Designing a minibinder against an FABP-like protein from Parasitengona

The target is a fatty acid-binding protein (FABP)-like protein from Parasitengona, or possibly one domain of it: MGDQFVGKWKMVHSDGYEEFLRVLGIPWLTRKAAVASPPTLEITKSANSWQIKTESTFKTSVIVFSLGQEFEEERMDGEKIKSTVTLENNVMIQRSKGSVDHTITREVANEVLKIVTIY

The starting design is a minibinder of 73 residues: MLILPFYKDDDPTLMLKVFIKNKPGGRSSAEIRLYEKDSDGEWRLRDYIKRTDIPYEEALDALLRFKEENGVN

Predicted starting complex, target first:
């Protein structure tokens, strides 16, 4: 269940990525560096645990979770938030609560991992 | 709404880390490190550059040149 997510992934060009970083307050040089060296993901799973490791030019993050069980993580801007991840119809849905709540969906189709963030 | 597409990245062997300290007046300090994965799977520092108190444009040029010289995409 969810084997399609497992592996190493690299972001390809995204028109909205730099603007997203700008809205988050990431300085000009850091934004240009982030676009020049796009993030990568490594997703692994075991019997009862998932790990998503994100490598970027300005941050390395690792989250470890069990489906349906709330965990704490650090958002890109440093805020500690509470997140829960579920698998629903082959879509990985992460619901996060903090100063602003948001939802991240992850879906694999045609060998592309599409990650959508919704505020 | 932000949409980020990711493609499979089979067995990456190089990794850049960029560390930036922004300063007033469009100036910065930057350190750019290149790591290479060895045959036992460990990341090792292969090369780096460090520039202190330079204009933003020079720091970006240094990053882009470092990437090109080392074949990093």
């Amino acid at each position: 269940m969810g084997d399609q997510f497992v592996g190493k992934w690299k972001m390809v060009h995204s028109d909205g990525y730099e603007e997203f970083l700008r809205v988050l307050g990431i300085p000009w040089l850091t934004r240009k560096a982030a676009v020049a060296s796009p993030p990568t993901l490594e997703i692994t799973k075991s019997a009862n645990s998932w790990q998503i490791k994100t490598e970027s030019t300005f941050k390395t993050s690792v989250i470890v979770f069990s489906l349906g069980q709330e965990f704490e993580e650090e958002r890109m801007d440093g805020e500690k938030i509470k997140s829960t991840v579920t698998l629903e119809n082959n879509v990985m849905i992460q619901r996060s609560k903090g100063s602003v709540d948001h939802t991240i969906t992850r879906e694999v189709a045609n060998e592309v991992l599409k990650i959508v963030t919704i505020y | 709404m932000l949409i980020l597409p990711f493609y499979k990245d089979d067995d990456p062997t190089l990794m850049l880390k960029v560390f930036i300290k922004n300063k007033p007046g469009g100036r910065s300090s930057a350190e750019i490190r290149l790591y290479e994965k060895d045959s036992d799977g460990e990341w090792r520092l292969r090369d780096y550059i460090k520039r202190t108190d330079i204009p933003y444009e020079e720091a970006l040029d240094a990053l882009l040149r470092f990437k090109e010289e080392n074949g990093v995409n």

The site has two main parts. The binder's first strand pairs with the target's backbone around K8 to K10 and L113 to T117. Its second strand and its helix meet the target's helical stretch from W28 to A36 and the region from E55 to T60.

Every structure and binding outcome here is a computational prediction, not a measurement. Each step mutates the baseline, meaning the best design so far, and only improvements are carried forward.

Step 1 makes L2V/Y56V, in the first strand and the helix, and predicted affinity falls. In the baseline, binder L2 rests against target G16 and F20, and binder Y56 against target W28 and L29. The variant cannot be placed reliably on the target. Valine may be too short at either position, but the two effects cannot be separated.

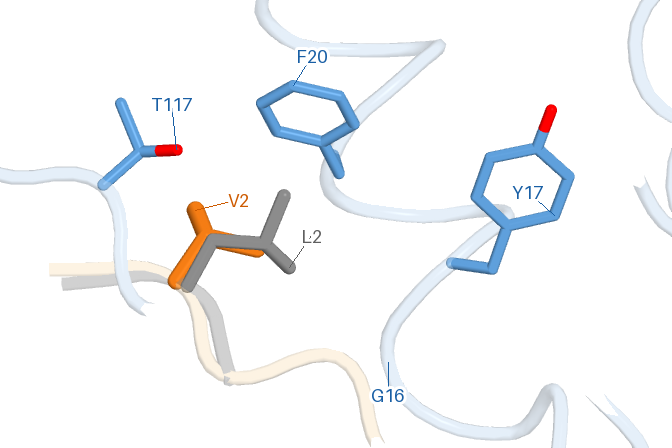
L2V beside target G16, Y17, F20 and T117, with the old side chain gray, the new one orange and target residues blue. Throughout, dashed lines are the polar contacts of just the one model drawn; the text follows the consensus of the predictions, so the two can differ.

Step 2 tries L63Q in the helix, which is predicted to bind worse. The leucine touches target A33, and with glutamine no dependable binding arrangement emerges. A polar amide is probably a poor partner for alanine's methyl group.

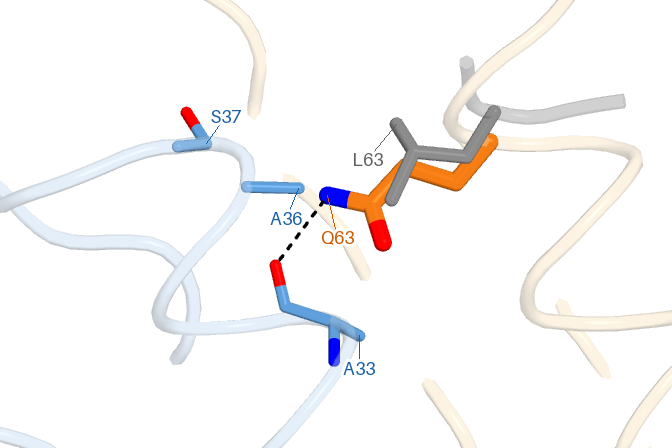
L63Q with target A33, A36 and S37.

In step 3, K17R in the second strand makes the modelled interaction weaker. Binder K17 forms a salt bridge with target E55 and a hydrogen bond to target T60. Arginine keeps the charge, yet the binder's placement becomes uncertain, suggesting that the size and shape of the charged group also matter.

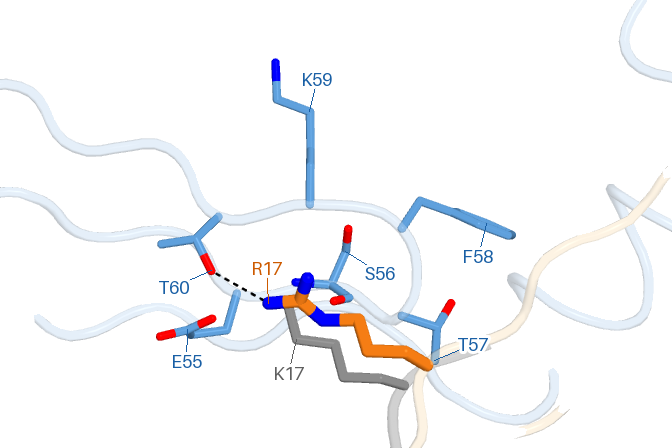
K17R with the target segment from E55 to T60.

Step 4 puts Y56E in the helix, and predicted affinity rises sharply. Tyrosine touched target W28 and L29, whereas glutamate touches only W28. Elsewhere, binder K8 and K17 gain hydrogen bonds to the backbone of target V6 and S56, respectively, and binder V18 shifts from target T57 to A33. Contacts of binder F6 with target P39 and binder P12 with target K8 disappear. Replacing the ring may let the binder settle differently, though the local contacts do not explain so large a gain. Y56E joins the baseline.

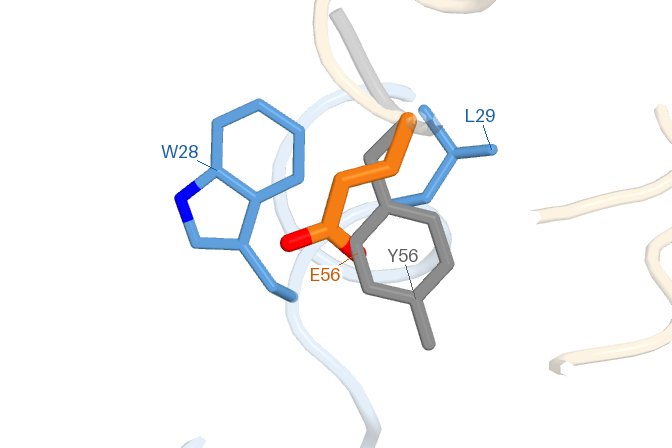
Y56E with target W28 and L29.

Step 5, F6W in the first strand, is predicted to be tolerated, with no clear change. Binder F6 sits in a largely hydrophobic pocket of target W9, K10, M11, L41, L113 and I115. Tryptophan keeps these neighbours and also reaches target P39 and T40. The extra reach apparently adds little, so the baseline keeps F6.

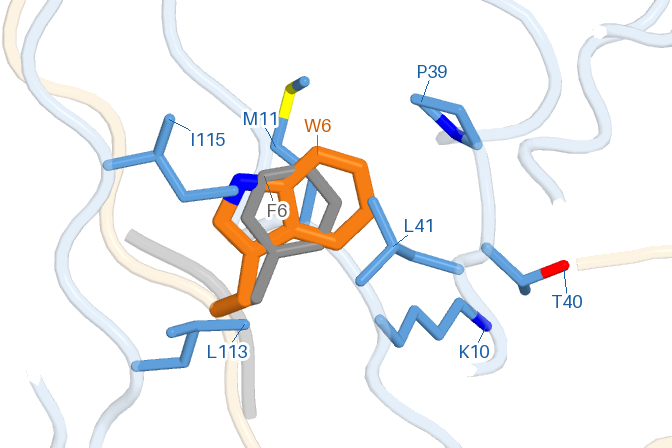
F6W among target M11, P39, T40, L41, L113 and I115.

Step 6 combines L2Y/Y7F in the first strand, and the result is expected to be a weaker binder. Binder Y2 keeps leucine's contact with target F20 and spreads onto G16, Y17, T117 and Y119. Binder F7 has the same contacts as the tyrosine it replaces, while binder V18 loses target A33. These changes do not readily explain the decline, and neither mutation can be singled out. Both are dropped.

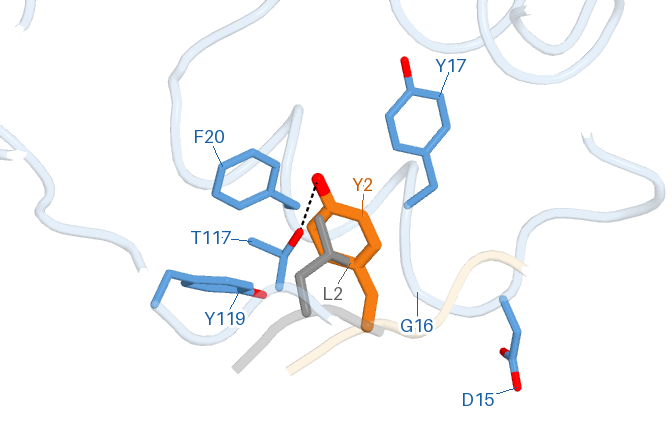
L2Y with target G16, Y17, F20, T117 and Y119.

Step 7 combines L4M/N22Y, in the first and second strands, and the modelled interaction gets stronger. Binder M4 retains leucine's contact with target M11 but lies against I115 in place of Y17. Binder Y22 still touches target P27 and adds hydrogen bonds to T30, including its backbone. Nearby, binder I3 pairs with the backbone of target D15, and binder L2 gains target Y17 and T117. Methionine's flexibility and tyrosine's reach could both help, but this step cannot divide the credit. Both enter the baseline.

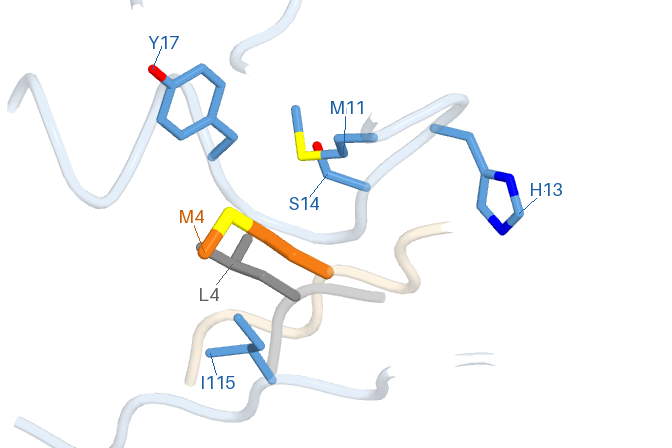
L4M with target M11, Y17 and I115.

In step 8, L63F in the helix is predicted to be advantageous. Phenylalanine meets target A33, as leucine did, so the contact changes lie elsewhere. Binder Y7 gains a hydrogen bond to target H13, binder L16 and K17 engage target T57, and binder K67 stops packing against target A36. Together with L63Q, this suggests that the position suits a large nonpolar side chain. F63 is carried forward.

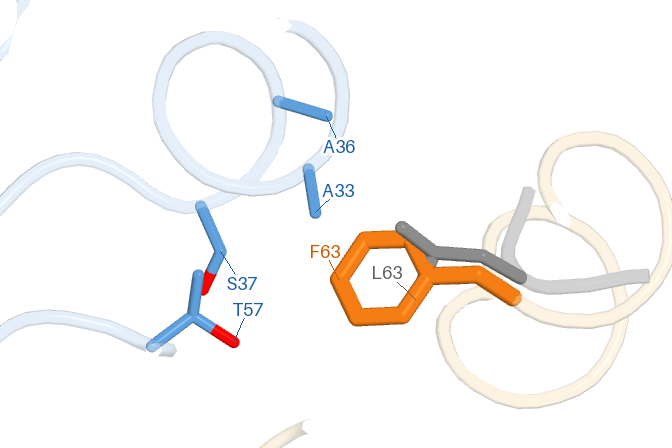
L63F with target A33, A36, S37 and T57.

Step 9 makes P5E in the first strand, and predicted affinity falls steeply. Binder P5 lies against target H13, and the glutamate variant yields no trustworthy complex. Proline restricts the backbone and may hold this strand in a shape that fits the target, although the new charge could also be at fault. P5 stays.

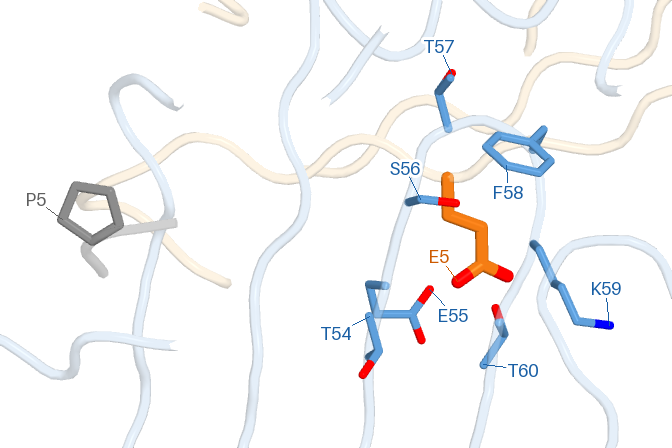
P5E, with the variant laid onto the earlier design's pose and target T54 to T60 drawn.

Step 10 returns to F6W, on the updated baseline, and it is predicted to bind worse. Binder F6 already reaches target P39 here, so tryptophan adds only T40. Binder I3 gains target K114, but the hydrogen bonds from binder I3 and Y7 to target D15 and H13 vanish, as does the packing of binder L2 against target T117. The larger ring may disturb strand contacts that had not yet formed in step 5. The baseline retains F6.

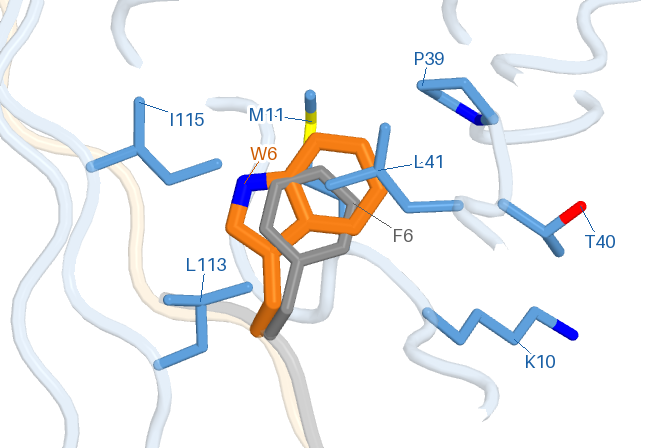
F6W with target K10, M11, P39, T40, L41, L113 and I115.

Step 11 pairs Y7F/S28N, in the first and third strands, and the modelled interaction weakens. Without its hydroxyl, binder residue 7 loses the hydrogen bond to target H13 but still touches V12 and V112. Binder S28 only grazed target L29, and N28 has no lasting contact. Binder L16 also loses its hydrogen bond to target T57. Either mutation could be responsible, and neither is kept.

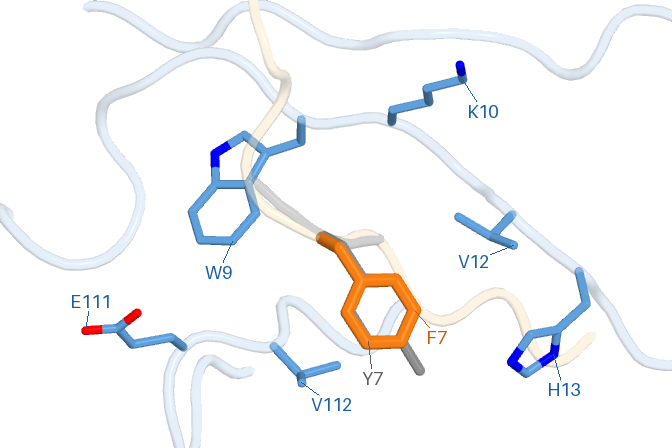
Y7F with target K10, V12, H13 and V112.

With Y7E in step 12, predicted affinity stays about level. Glutamate gives up target H13 and V112 but keeps V12 and the backbone pairing with K10. Meanwhile, binder P5 gains packing and a backbone hydrogen bond with target V12, which may compensate. The bond to target H13 therefore seems dispensable, though the baseline keeps Y7.

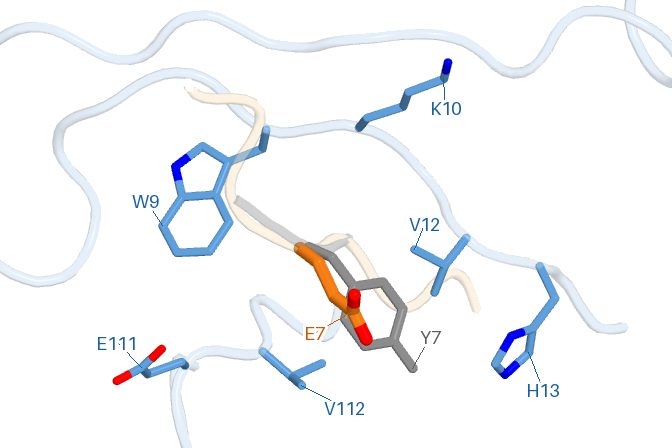
Y7E with target K10, V12, H13 and V112.

Step 13, K17E in the second strand, is predicted to be severely damaging. Binder K17 now pairs with target E55, hydrogen-bonds to S56 and T60, and leans on T57. The variant has no reliable placement. Reversing the charge probably turns attraction to target E55 into repulsion, and the mutation is discarded.

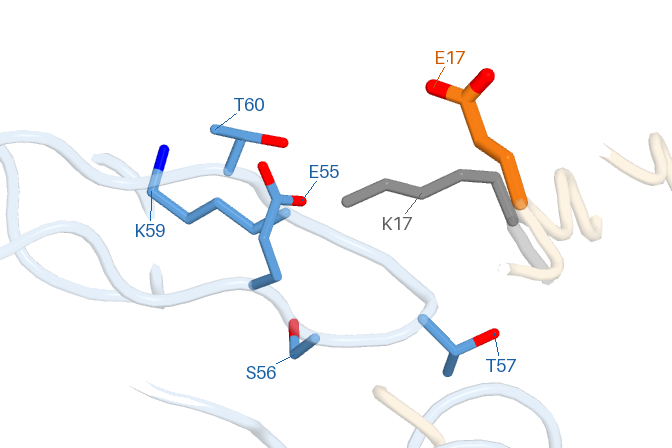
K17E, with the variant laid onto the earlier design's pose beside target E55, S56, T57 and T60.

Step 14 makes the reversion M4L in the first strand, and predicted affinity falls. Leucine again touches target Y17 instead of packing against I115. Binder L2 loses its packing with target Y17 and T117, and binder I3 trades its hydrogen bond to target D15 for one to S14. New contacts with target K114 and V12 apparently do not make up the difference. Because binder Y22 is unchanged, this isolates a benefit of methionine, perhaps in how it seats the strand. M4 remains.

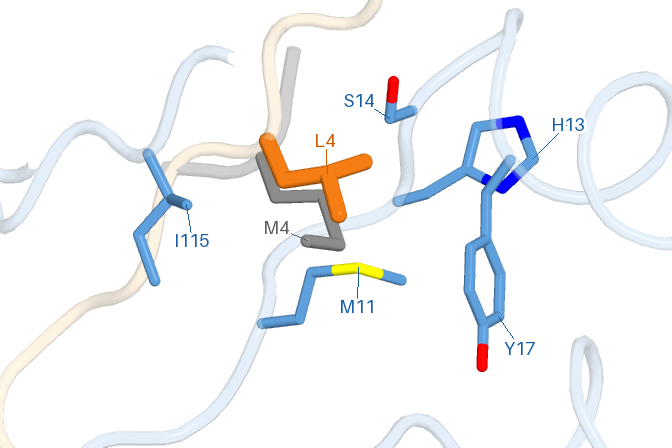
M4L with target M11, S14, Y17 and I115.

Step 15 tries K17Y, and the variant is expected to be a much weaker binder. Tyrosine cannot replace lysine's salt bridge to target E55, and no convincing complex is found. With the arginine and glutamate results, this points to a need for both positive charge and a slender side chain. The baseline keeps K17.

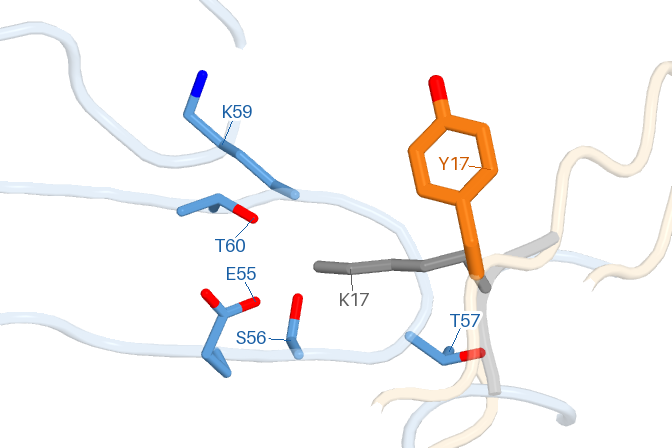
K17Y, with the variant laid onto the earlier design's pose beside target E55, S56, T57 and T60.

In step 16, V18M in the second strand leaves the modelled interaction about as strong as before. The backbone pairing with target T57 survives, while the side chain moves from T57 to target L29. Binder K17 and F63 gain contacts with target K59 and T57, respectively, and binder L16 and Y22 lose theirs with target T57 and L29. The changes seem to cancel, and V18 stays.

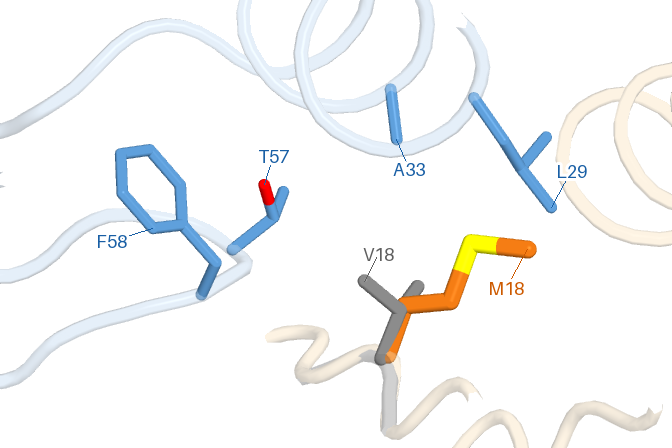
V18M with target L29, A33, T57 and F58.

The best design overall carries L4M/N22Y/Y56E/L63F and is predicted to bind far better than the start, with a confidently modelled interface: MLIMPFYKDDDPTLMLKVFIKYKPGGRSSAEIRLYEKDSDGEWRLRDYIKRTDIPEEEALDAFLRFKEENGVN

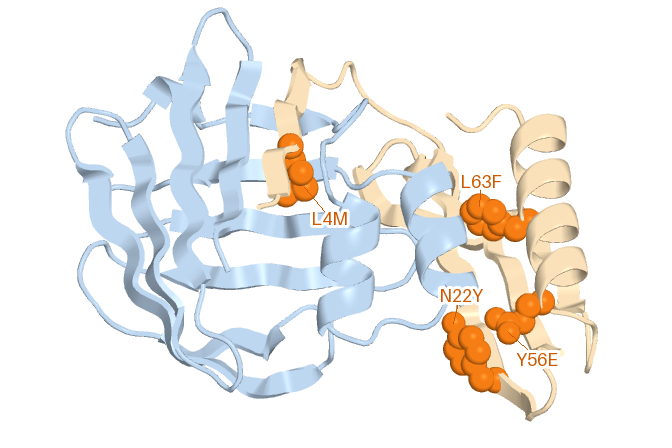
The whole final complex, with the target pale blue, the binder pale orange and side chains that differ from the start as orange spheres.

For this target, the predictions favor a binder strand that pairs with the target's backbone and presents well-fitted hydrophobic side chains. Methionine is preferred to leucine at binder position 4, against target M11 and I115, and phenylalanine suffices at position 6, in the pocket around target L41 and L113. Proline is worth keeping at binder position 5. Position 7 accepts tyrosine or glutamate, while the case for leucine at position 2 rests only on paired mutations.

Across the rest of the site, they favor binder lysine 17 facing target E55, phenylalanine 63 against target A33, and glutamate over tyrosine at position 56, beside target W28. Binder tyrosine 22 offers hydrogen bonds to target T30, although its own benefit is not isolated, and position 18 takes valine or methionine. The predictions argue against arginine, glutamate or tyrosine at binder position 17, glutamate at 5 and glutamine at 63, and against enlarging a side chain merely because it would touch more of the target.